# Mutating a minibinder against a Massilimicrobiota GIY-YIG domain-containing protein

Target sequence: MSLQYVKDVLIEELDRKNRAKNAFETRLKEQYAFTQMKIKVISGKEYIYAYSSNEKKDIYIGKNTKERKQKMQEFIDMRHQLLEELKSVKSDIHILEKMINMI

Starting minibinder, 75 residues: DFEREFLEDFFPGASSDEIDRFLRVLESSSDAFRDFFRRLARRIRRRARNGDSLDPDESAEVLRILRQFARLLSQ

The predicted pose of the binder on its target:
């Protein structure tokens, strides 16, 4: 009775957290796959490469201009924020699972 | 203060000191526990407004469970 009532609320909250986790994972995979910027010097000129977690290799981005470098850095910074949000929601899921198992 | 008002309304046997201790656990615990507590409290309050209040045995069981969660999360 009251135990199931509490469990139902926990399960609903867990489901909400799982949906948030899936959304963050999808955004990371589809929109924020570049994990690291690398600047390579080739024949005395600087070029930007970015490592793609999807492709498992460096992808050529372009010549090293201030604008292009800044846009790539902002992209990687946003990826780091999403990874922190994902870590937080995974921690929440773990805690909710512990609470459910307790009752 | 929503959390305090809820605890005072639905657990009248709890002392002011006990309520204060629970609120401190809520403030220091994970977002998961605070979100769960707020959702549970809102659902119980909504149920009471619709004339379907928890009876005293049900309320006591909910409080016991909440205390167990608070002990788990304060370690």
């Amino acid at each position: 009775m009251s135990l199931q009532y509490v469990k139902d609320v926990l399960i609903e909250e867990l489901d909400r957290k799982n949906r948030a986790k899936n959304a963050f994972e999808t955004r990371l995979k589809e929109q924020y796959a570049f994990t690291q910027m690398k600047i390579k010097v080739i024949s005395g000129k600087e070029y930007i490469y970015a490592y793609s977690s999807n492709e498992k290799k460096d992808i050529y981005i372009g010549k090293n201009t201030k604008e292009r470098k800044q846009k790539m850095q902002e992209f990687i910074d946003m990826r780091h924020q999403l990874l922190e949000e994902l870590k937080s929601v995974k921690s929440d899921i773990h805690i909710l699972e512990k609470m459910i198992n307790m009752i | 203060d929503f959390e305090r008002e809820f605890l005072e309304d639905f657990f009248p046997g709890a002392s002011s000191d006990e309520i204060d201790r629970f609120l401190r656990v809520l403030e220091s615990s994970s977002d998961a526990f605070r979100d769960f507590f707020r959702r549970l409290a809102r659902r119980i309050r909504r149920r009471a407004r619709n004339g379907d209040s928890l009876d005293p045995d049900e309320s006591a069981e909910v409080l016991r469970i909440l205390r167990q969660f608070a002990r788990l999360l304060s370690q």

The site comprised the target's N-terminal residues M1 to L3, a helical stretch from Y5 to K17, and another running from D92 toward I103. The binder faced it with helices 3 and 4. All structures and mutation effects were inferred by computation, and none was measured. Each round was compared with the baseline, the best design up to that point.

## Round 1: F36V

Taken alone, F36V was predicted to bind far less tightly than the baseline. On binder helix 3, F36 had lain against target V6, V9, L10 and M99. Valine reached only L10 and E13, and binder L40 lost target V9. The small side chain probably could not span the hydrophobic surface shared by the two target helices.

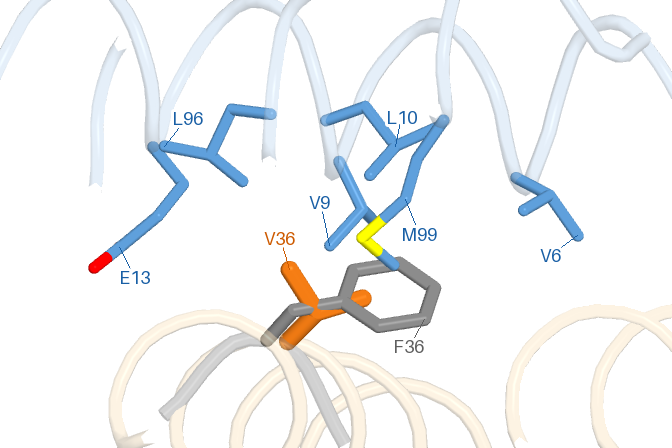
F36V near target V6, V9, L10 and M99, with the old side chain gray, the new one orange and target residues blue. Here and below, any dashes link polar atoms that lie close in one sampled model; the text goes by what most predictions agree on, which may be fewer bonds.

## Round 2: F33Q

Note on F33Q: predicted binding fell sharply. F33, on helix 3, had rested against target M99, and the variant could not be placed reliably. A polar amide was presumably a poor substitute for an aromatic ring beside methionine.

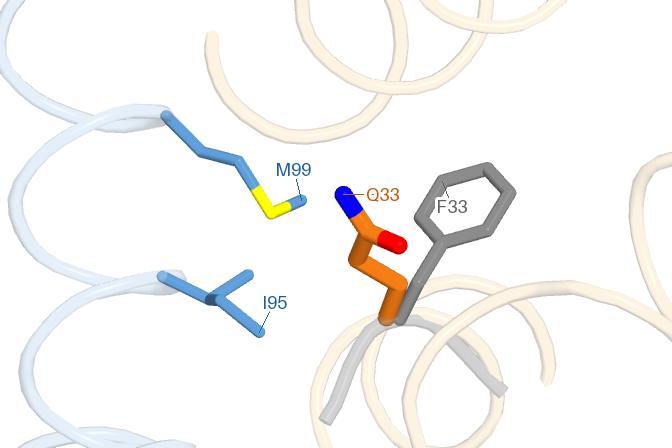
F33Q overlaid on the baseline pose, with target I95 and M99.

## Round 3: R39M

Logged R39M. Computed affinity: much worse. On helix 3, R39 had touched target V9 and formed a salt bridge with E13, despite sitting near the positive R16. The variant's docking was uncertain, suggesting that the bridge outweighed that repulsion.

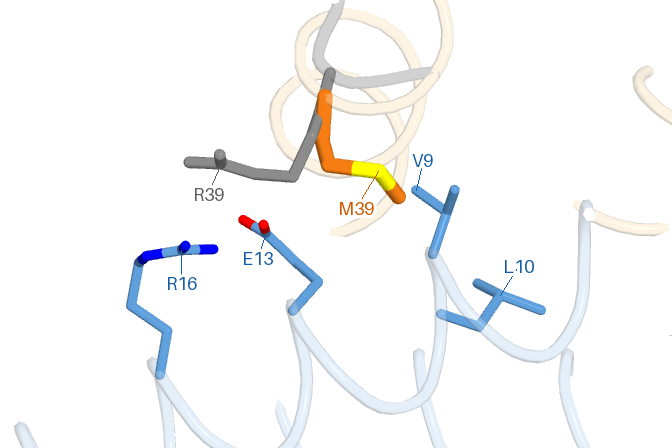
R39M overlaid on the baseline pose, with target V9, E13 and R16.

## Round 4: L40Y and E58A

Here L40Y with E58A greatly lowered modeled binding. L40, on helix 3, had met target Y5 and V9, while E58, on helix 4, had hydrogen-bonded to the backbone of target S2. No dependable arrangement emerged. Crowding by tyrosine or loss of the hydrogen bond could have been responsible.

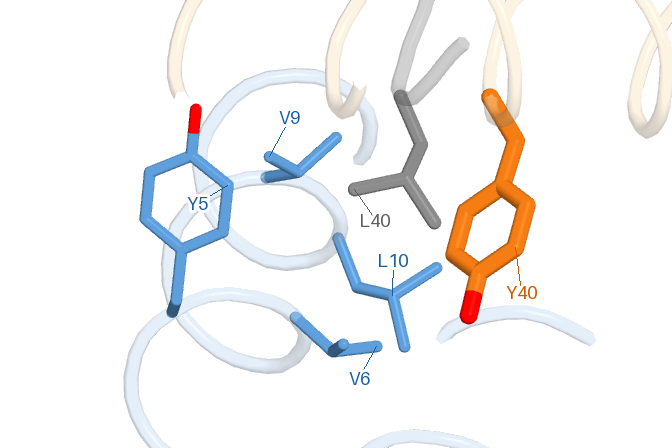
L40Y with target Y5, V6, V9 and L10.

## Round 5: D35K and E58S

The pair modeled in this case was D35K with E58S, and it appeared to impair binding severely. On helix 3, D35 had formed a salt bridge with target K17 while lying near the like-charged E13. Lysine reversed those charge relationships, and serine shortened the side chain that reached target S2. With the complex unresolved, neither could be singled out.

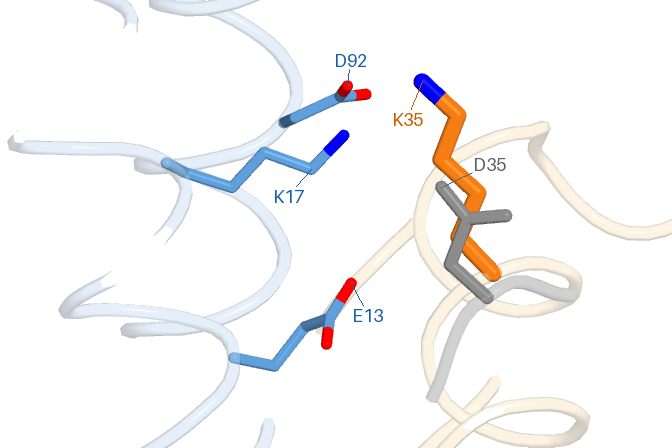
D35K overlaid on the baseline pose, with target E13, K17 and D92.

## Round 6: F36L and F69Y

Taken together, F36L and F69Y were expected to bind much less tightly. F69, on helix 4, had covered target V6, L10, M99, M102 and I103, adjoining the patch under binder F36. The variant found no trustworthy fit. Leucine may have underfilled that patch, or the tyrosine hydroxyl may have been buried without a partner.

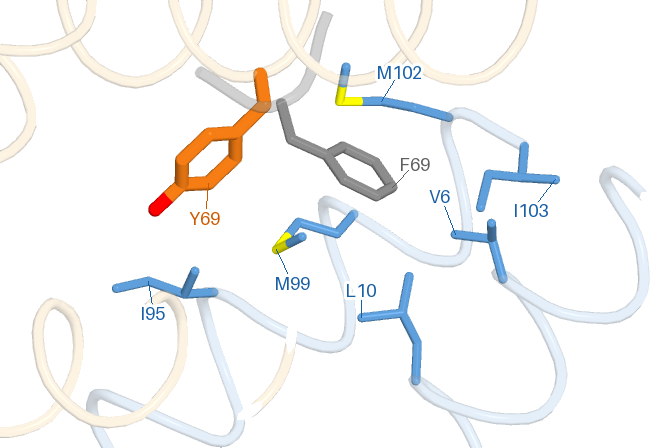
F69Y with target V6, L10, M99, M102 and I103.

## Round 7: F36I and F69D

Note on F36I with F69D: computed binding dropped steeply. Both central rings were gone, and the binder's position became uncertain. A carboxylate among the target's methionines and leucines would be costly to bury, though this pair did not isolate that effect.

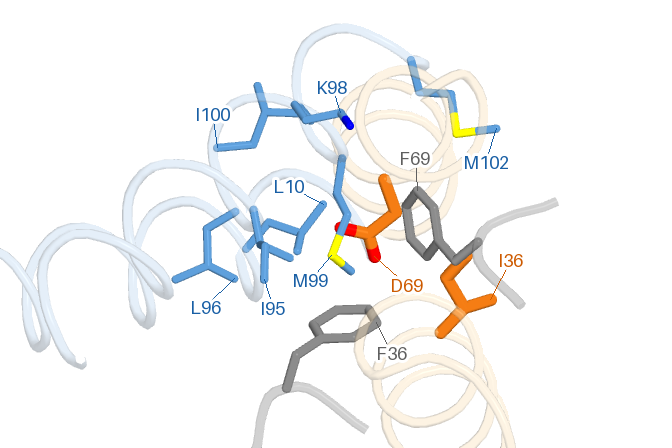
F69D and F36I overlaid on the baseline pose, with target L10, L96, M99 and M102.

## Round 8: E58N

Logged E58N. Predicted affinity: far worse. Shorter and uncharged, asparagine may have failed to hold target S2 as glutamate had, although no reliable geometry was available to check. Losing E58 might therefore have been enough to explain rounds 4 and 5.

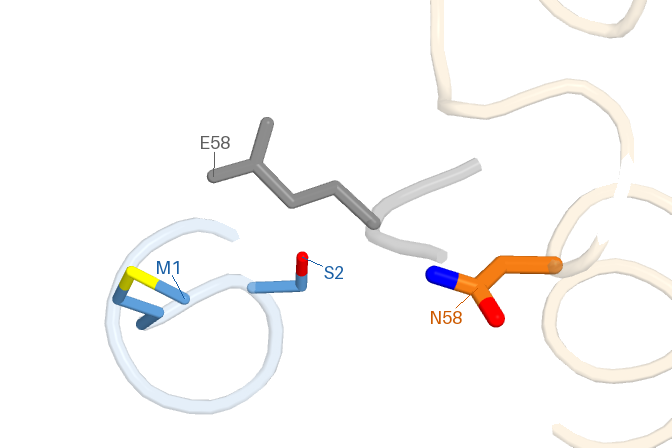
E58N overlaid on the baseline pose, with target M1 and S2.

## Round 9: D35N and E61Y

Here D35N with E61Y raised predicted binding, and the pair entered the baseline. N35 gave up the salt bridge to target K17 but replaced a like-charge approach to E13 with a hydrogen bond. On helix 4, E61 had touched target S2, whereas Y61 lay against L3, a suitable hydrophobic partner for a ring. Either mutation could have supplied the gain.

Elsewhere, binder E58 shifted from target S2 to L3, and binder L72 gained K98. Binder R43 lost target V9, and binder I65 lost L3.

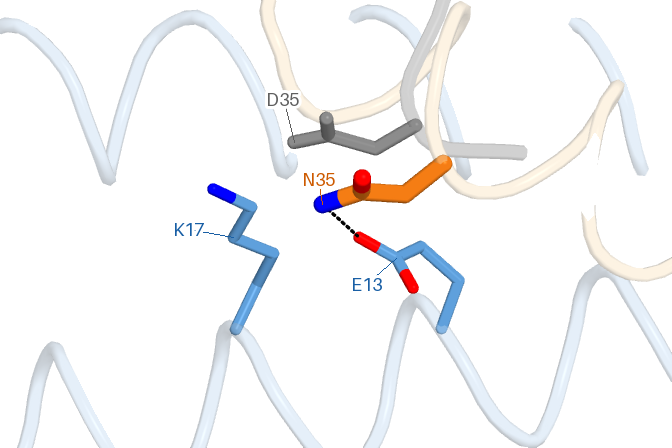
D35N with target E13 and K17.

## Round 10: Q68L

The mutation modeled next was Q68L, which appeared to weaken binding greatly. Q68, on helix 4, had leaned against target M102, and the variant had no well-defined placement. Leucine would ordinarily suit methionine, so the contacts did not explain this result.

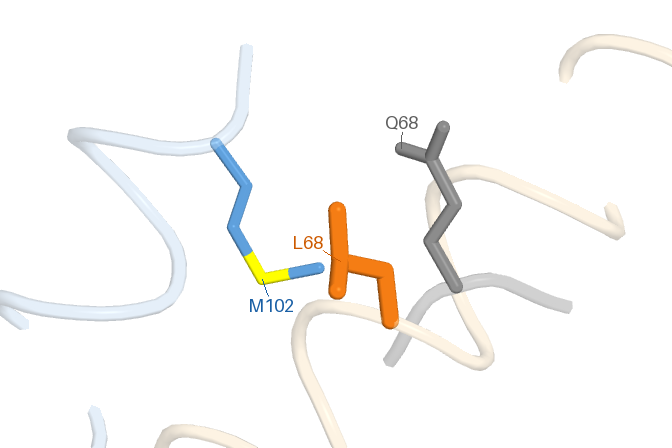
Q68L overlaid on the baseline pose, with target M102.

## Round 11: F36I

Taken alone, F36I was predicted to bind less tightly than the baseline. Isoleucine kept target V9 and L10 and touched E13, but lost M99. Binder A32 also lost target D92 and L96, and binder N35 lost its hydrogen bond to E13. As with valine, a smaller side chain seemed unable to reach across to the second target helix.

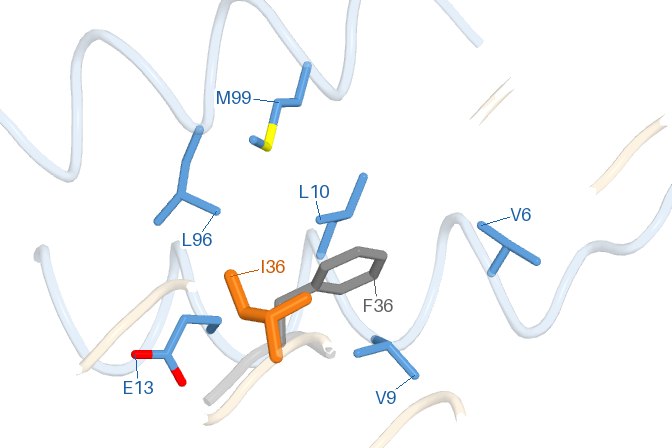
F36I with target V9, L10, E13 and M99.

## Round 12: D57N

Note on D57N: modeled binding went far down. D57, on helix 4, had only grazed target M1, yet the variant's docking was unreliable. So faint a contact did not account for the loss.

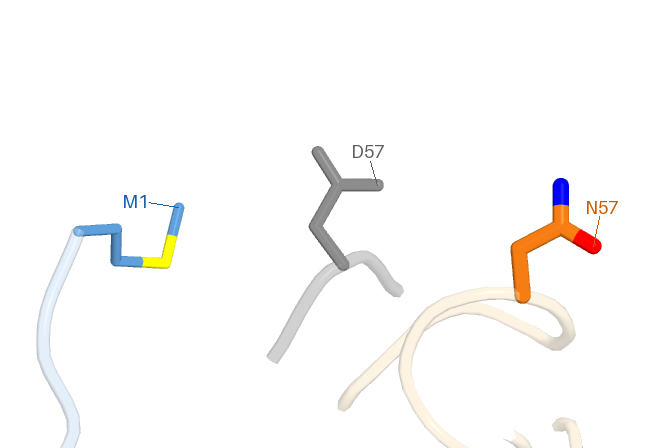
D57N overlaid on the baseline pose, with target M1.

## Round 13: E58D

Logged E58D. Expected affinity: much worse. In this baseline, E58 lay along target M1 and L3. Aspartate kept the charge but gave no convincing complex. Every replacement tried here was shorter than glutamate, suggesting that reach mattered.

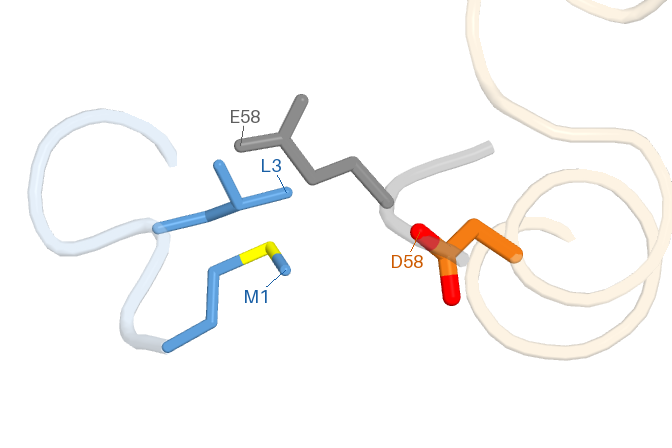
E58D overlaid on the baseline pose, with target M1 and L3.

## Round 14: R43N

Here R43N sharply lowered computed binding. On helix 3, R43 had lain against target Y5 and formed a salt bridge with E12. The variant's orientation was unclear, but a short, neutral asparagine probably could not perform both roles.

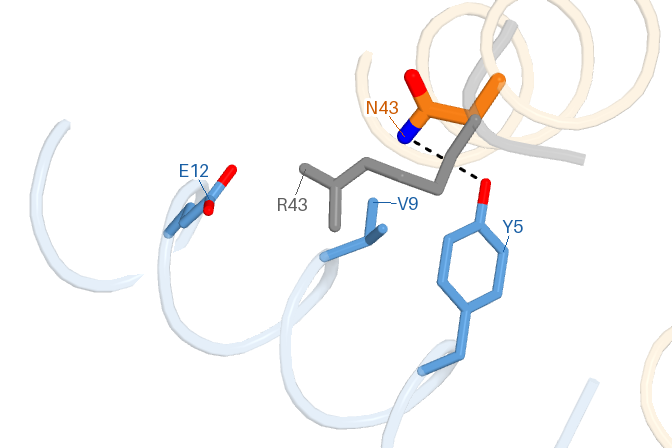
R43N with target Y5, V9 and E12.

## Round 15: D55Y

What was modeled here was D55Y, and it appeared to impair binding heavily. D55 sat in a binder loop without any consistent target contact, and the variant could not be positioned with confidence. The interface offered no explanation, though an effect on the loop's shape was possible.

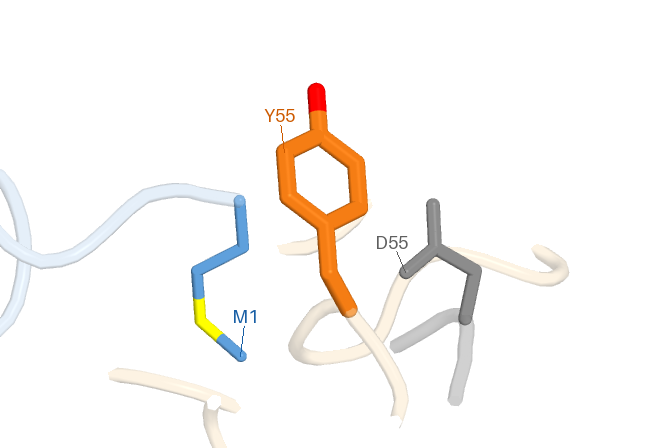
D55Y with target M1.

## Round 16: I65S and F69L

Taken together, I65S and F69L were predicted to bind far less tightly. On helix 4, I65 had met target I103, and F69 had covered L10, M99, M102 and I103. No credible fit was found. Both mutations removed hydrophobic bulk, and their contributions could not be separated.

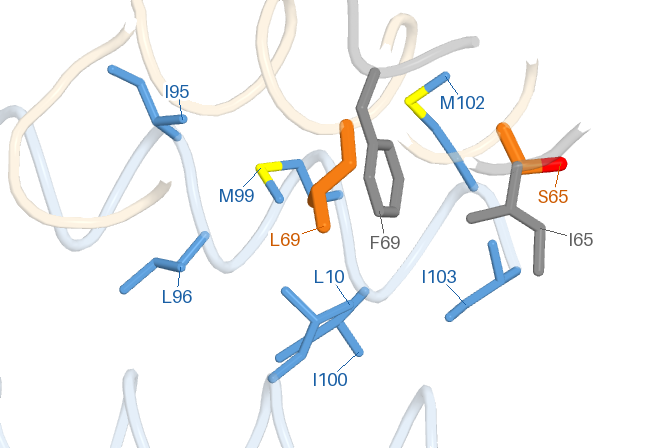
F69L and I65S overlaid on the baseline pose, with target L10, M99, M102 and I103.

## Round 17: R47M

Note on R47M: predicted binding fell steeply. R47, on helix 3, had rested against target Y5, and the variant's placement was uncertain. Methionine offered length but lacked the flat, charged guanidinium group, which may have suited the aromatic ring.

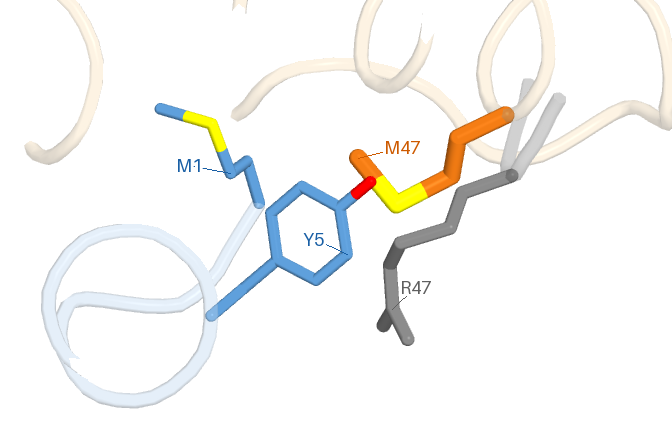
R47M with target M1 and Y5.

## Round 18: R47K and E58S

Logged R47K with E58S. Modeled affinity: far worse, with the complex poorly defined. Lysine retained a positive charge at the position facing target Y5, while serine shortened the side chain beside M1 and L3. Because shortening E58 alone had already been costly, this round could not show whether lysine was tolerated.

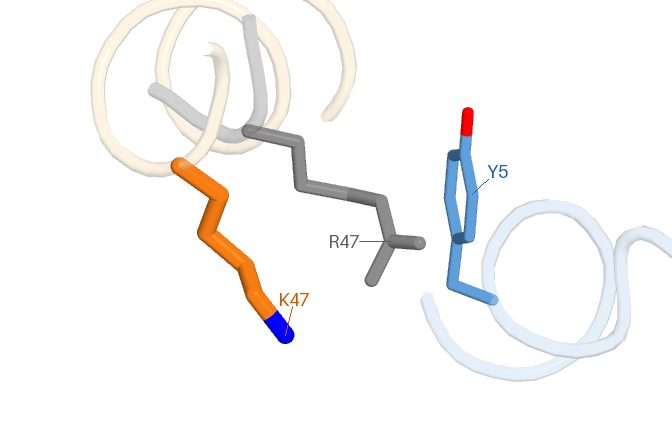
R47K overlaid on the baseline pose, with target Y5.

## Round 19: I44T

Here I44T raised predicted binding and was carried into the baseline. On helix 3, I44 had made only a nonpolar contact with target Y5. Threonine stayed against that tyrosine and added a hydrogen bond to it, a plausible source of the gain. Binder R43 regained target V9 and binder V62 picked up L3, while binder L40 lost V9.

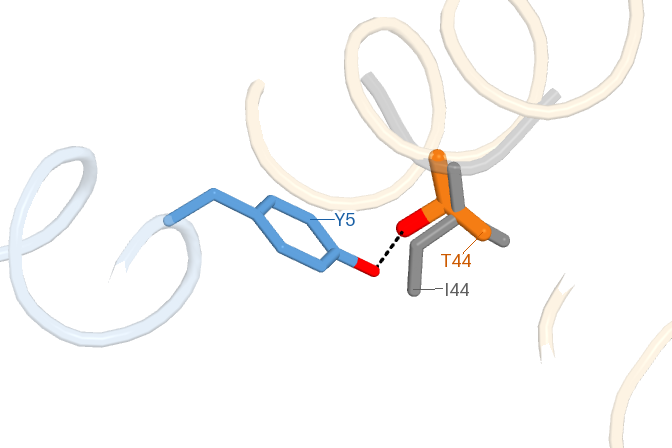
I44T with target Y5.

## What the predictions favored

The best design overall carried D35N, I44T and E61Y. It was predicted to bind far better than the starting design, with a confidently modeled interface.

Final sequence: DFEREFLEDFFPGASSDEIDRFLRVLESSSDAFRNFFRRLARRTRRRARNGDSLDPDESAYVLRILRQFARLLSQ

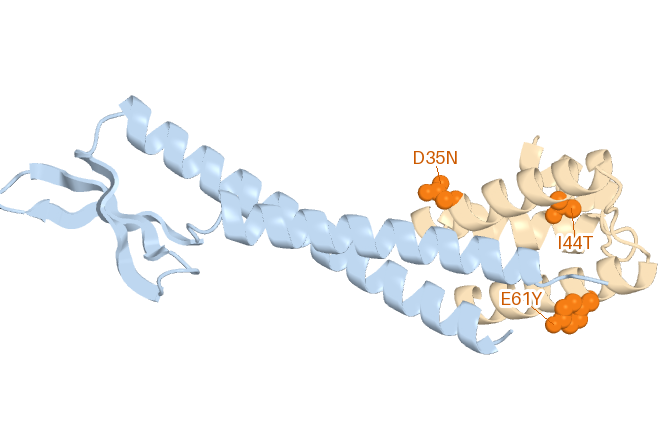
The final complex, with the target pale blue, the binder pale orange and the side chains that differ from the start shown as orange spheres.

The predictions favored phenylalanines at binder positions 33, 36 and 69 over the hydrophobic surface around target L10 and M99, although F69 was only changed alongside other residues. Around that core, they favored arginines at binder 39 and 43 to pair with target E13 and E12. Target Y5 was best served by binder R47 and a small hydrogen-bonding threonine at 44. Near target M1 and L3, the models preferred a full-length glutamate at binder 58. Tyrosine at 61 and neutral asparagine at 35 were favored as a pair.

The changes to avoid, by these predictions, were smaller or polar replacements for the core rings, neutral replacements for the interface arginines, and shortening E58. Binder D55, D57 and Q68 were also best retained, since the single mutation tried at each caused a large predicted loss that the contacts left unexplained.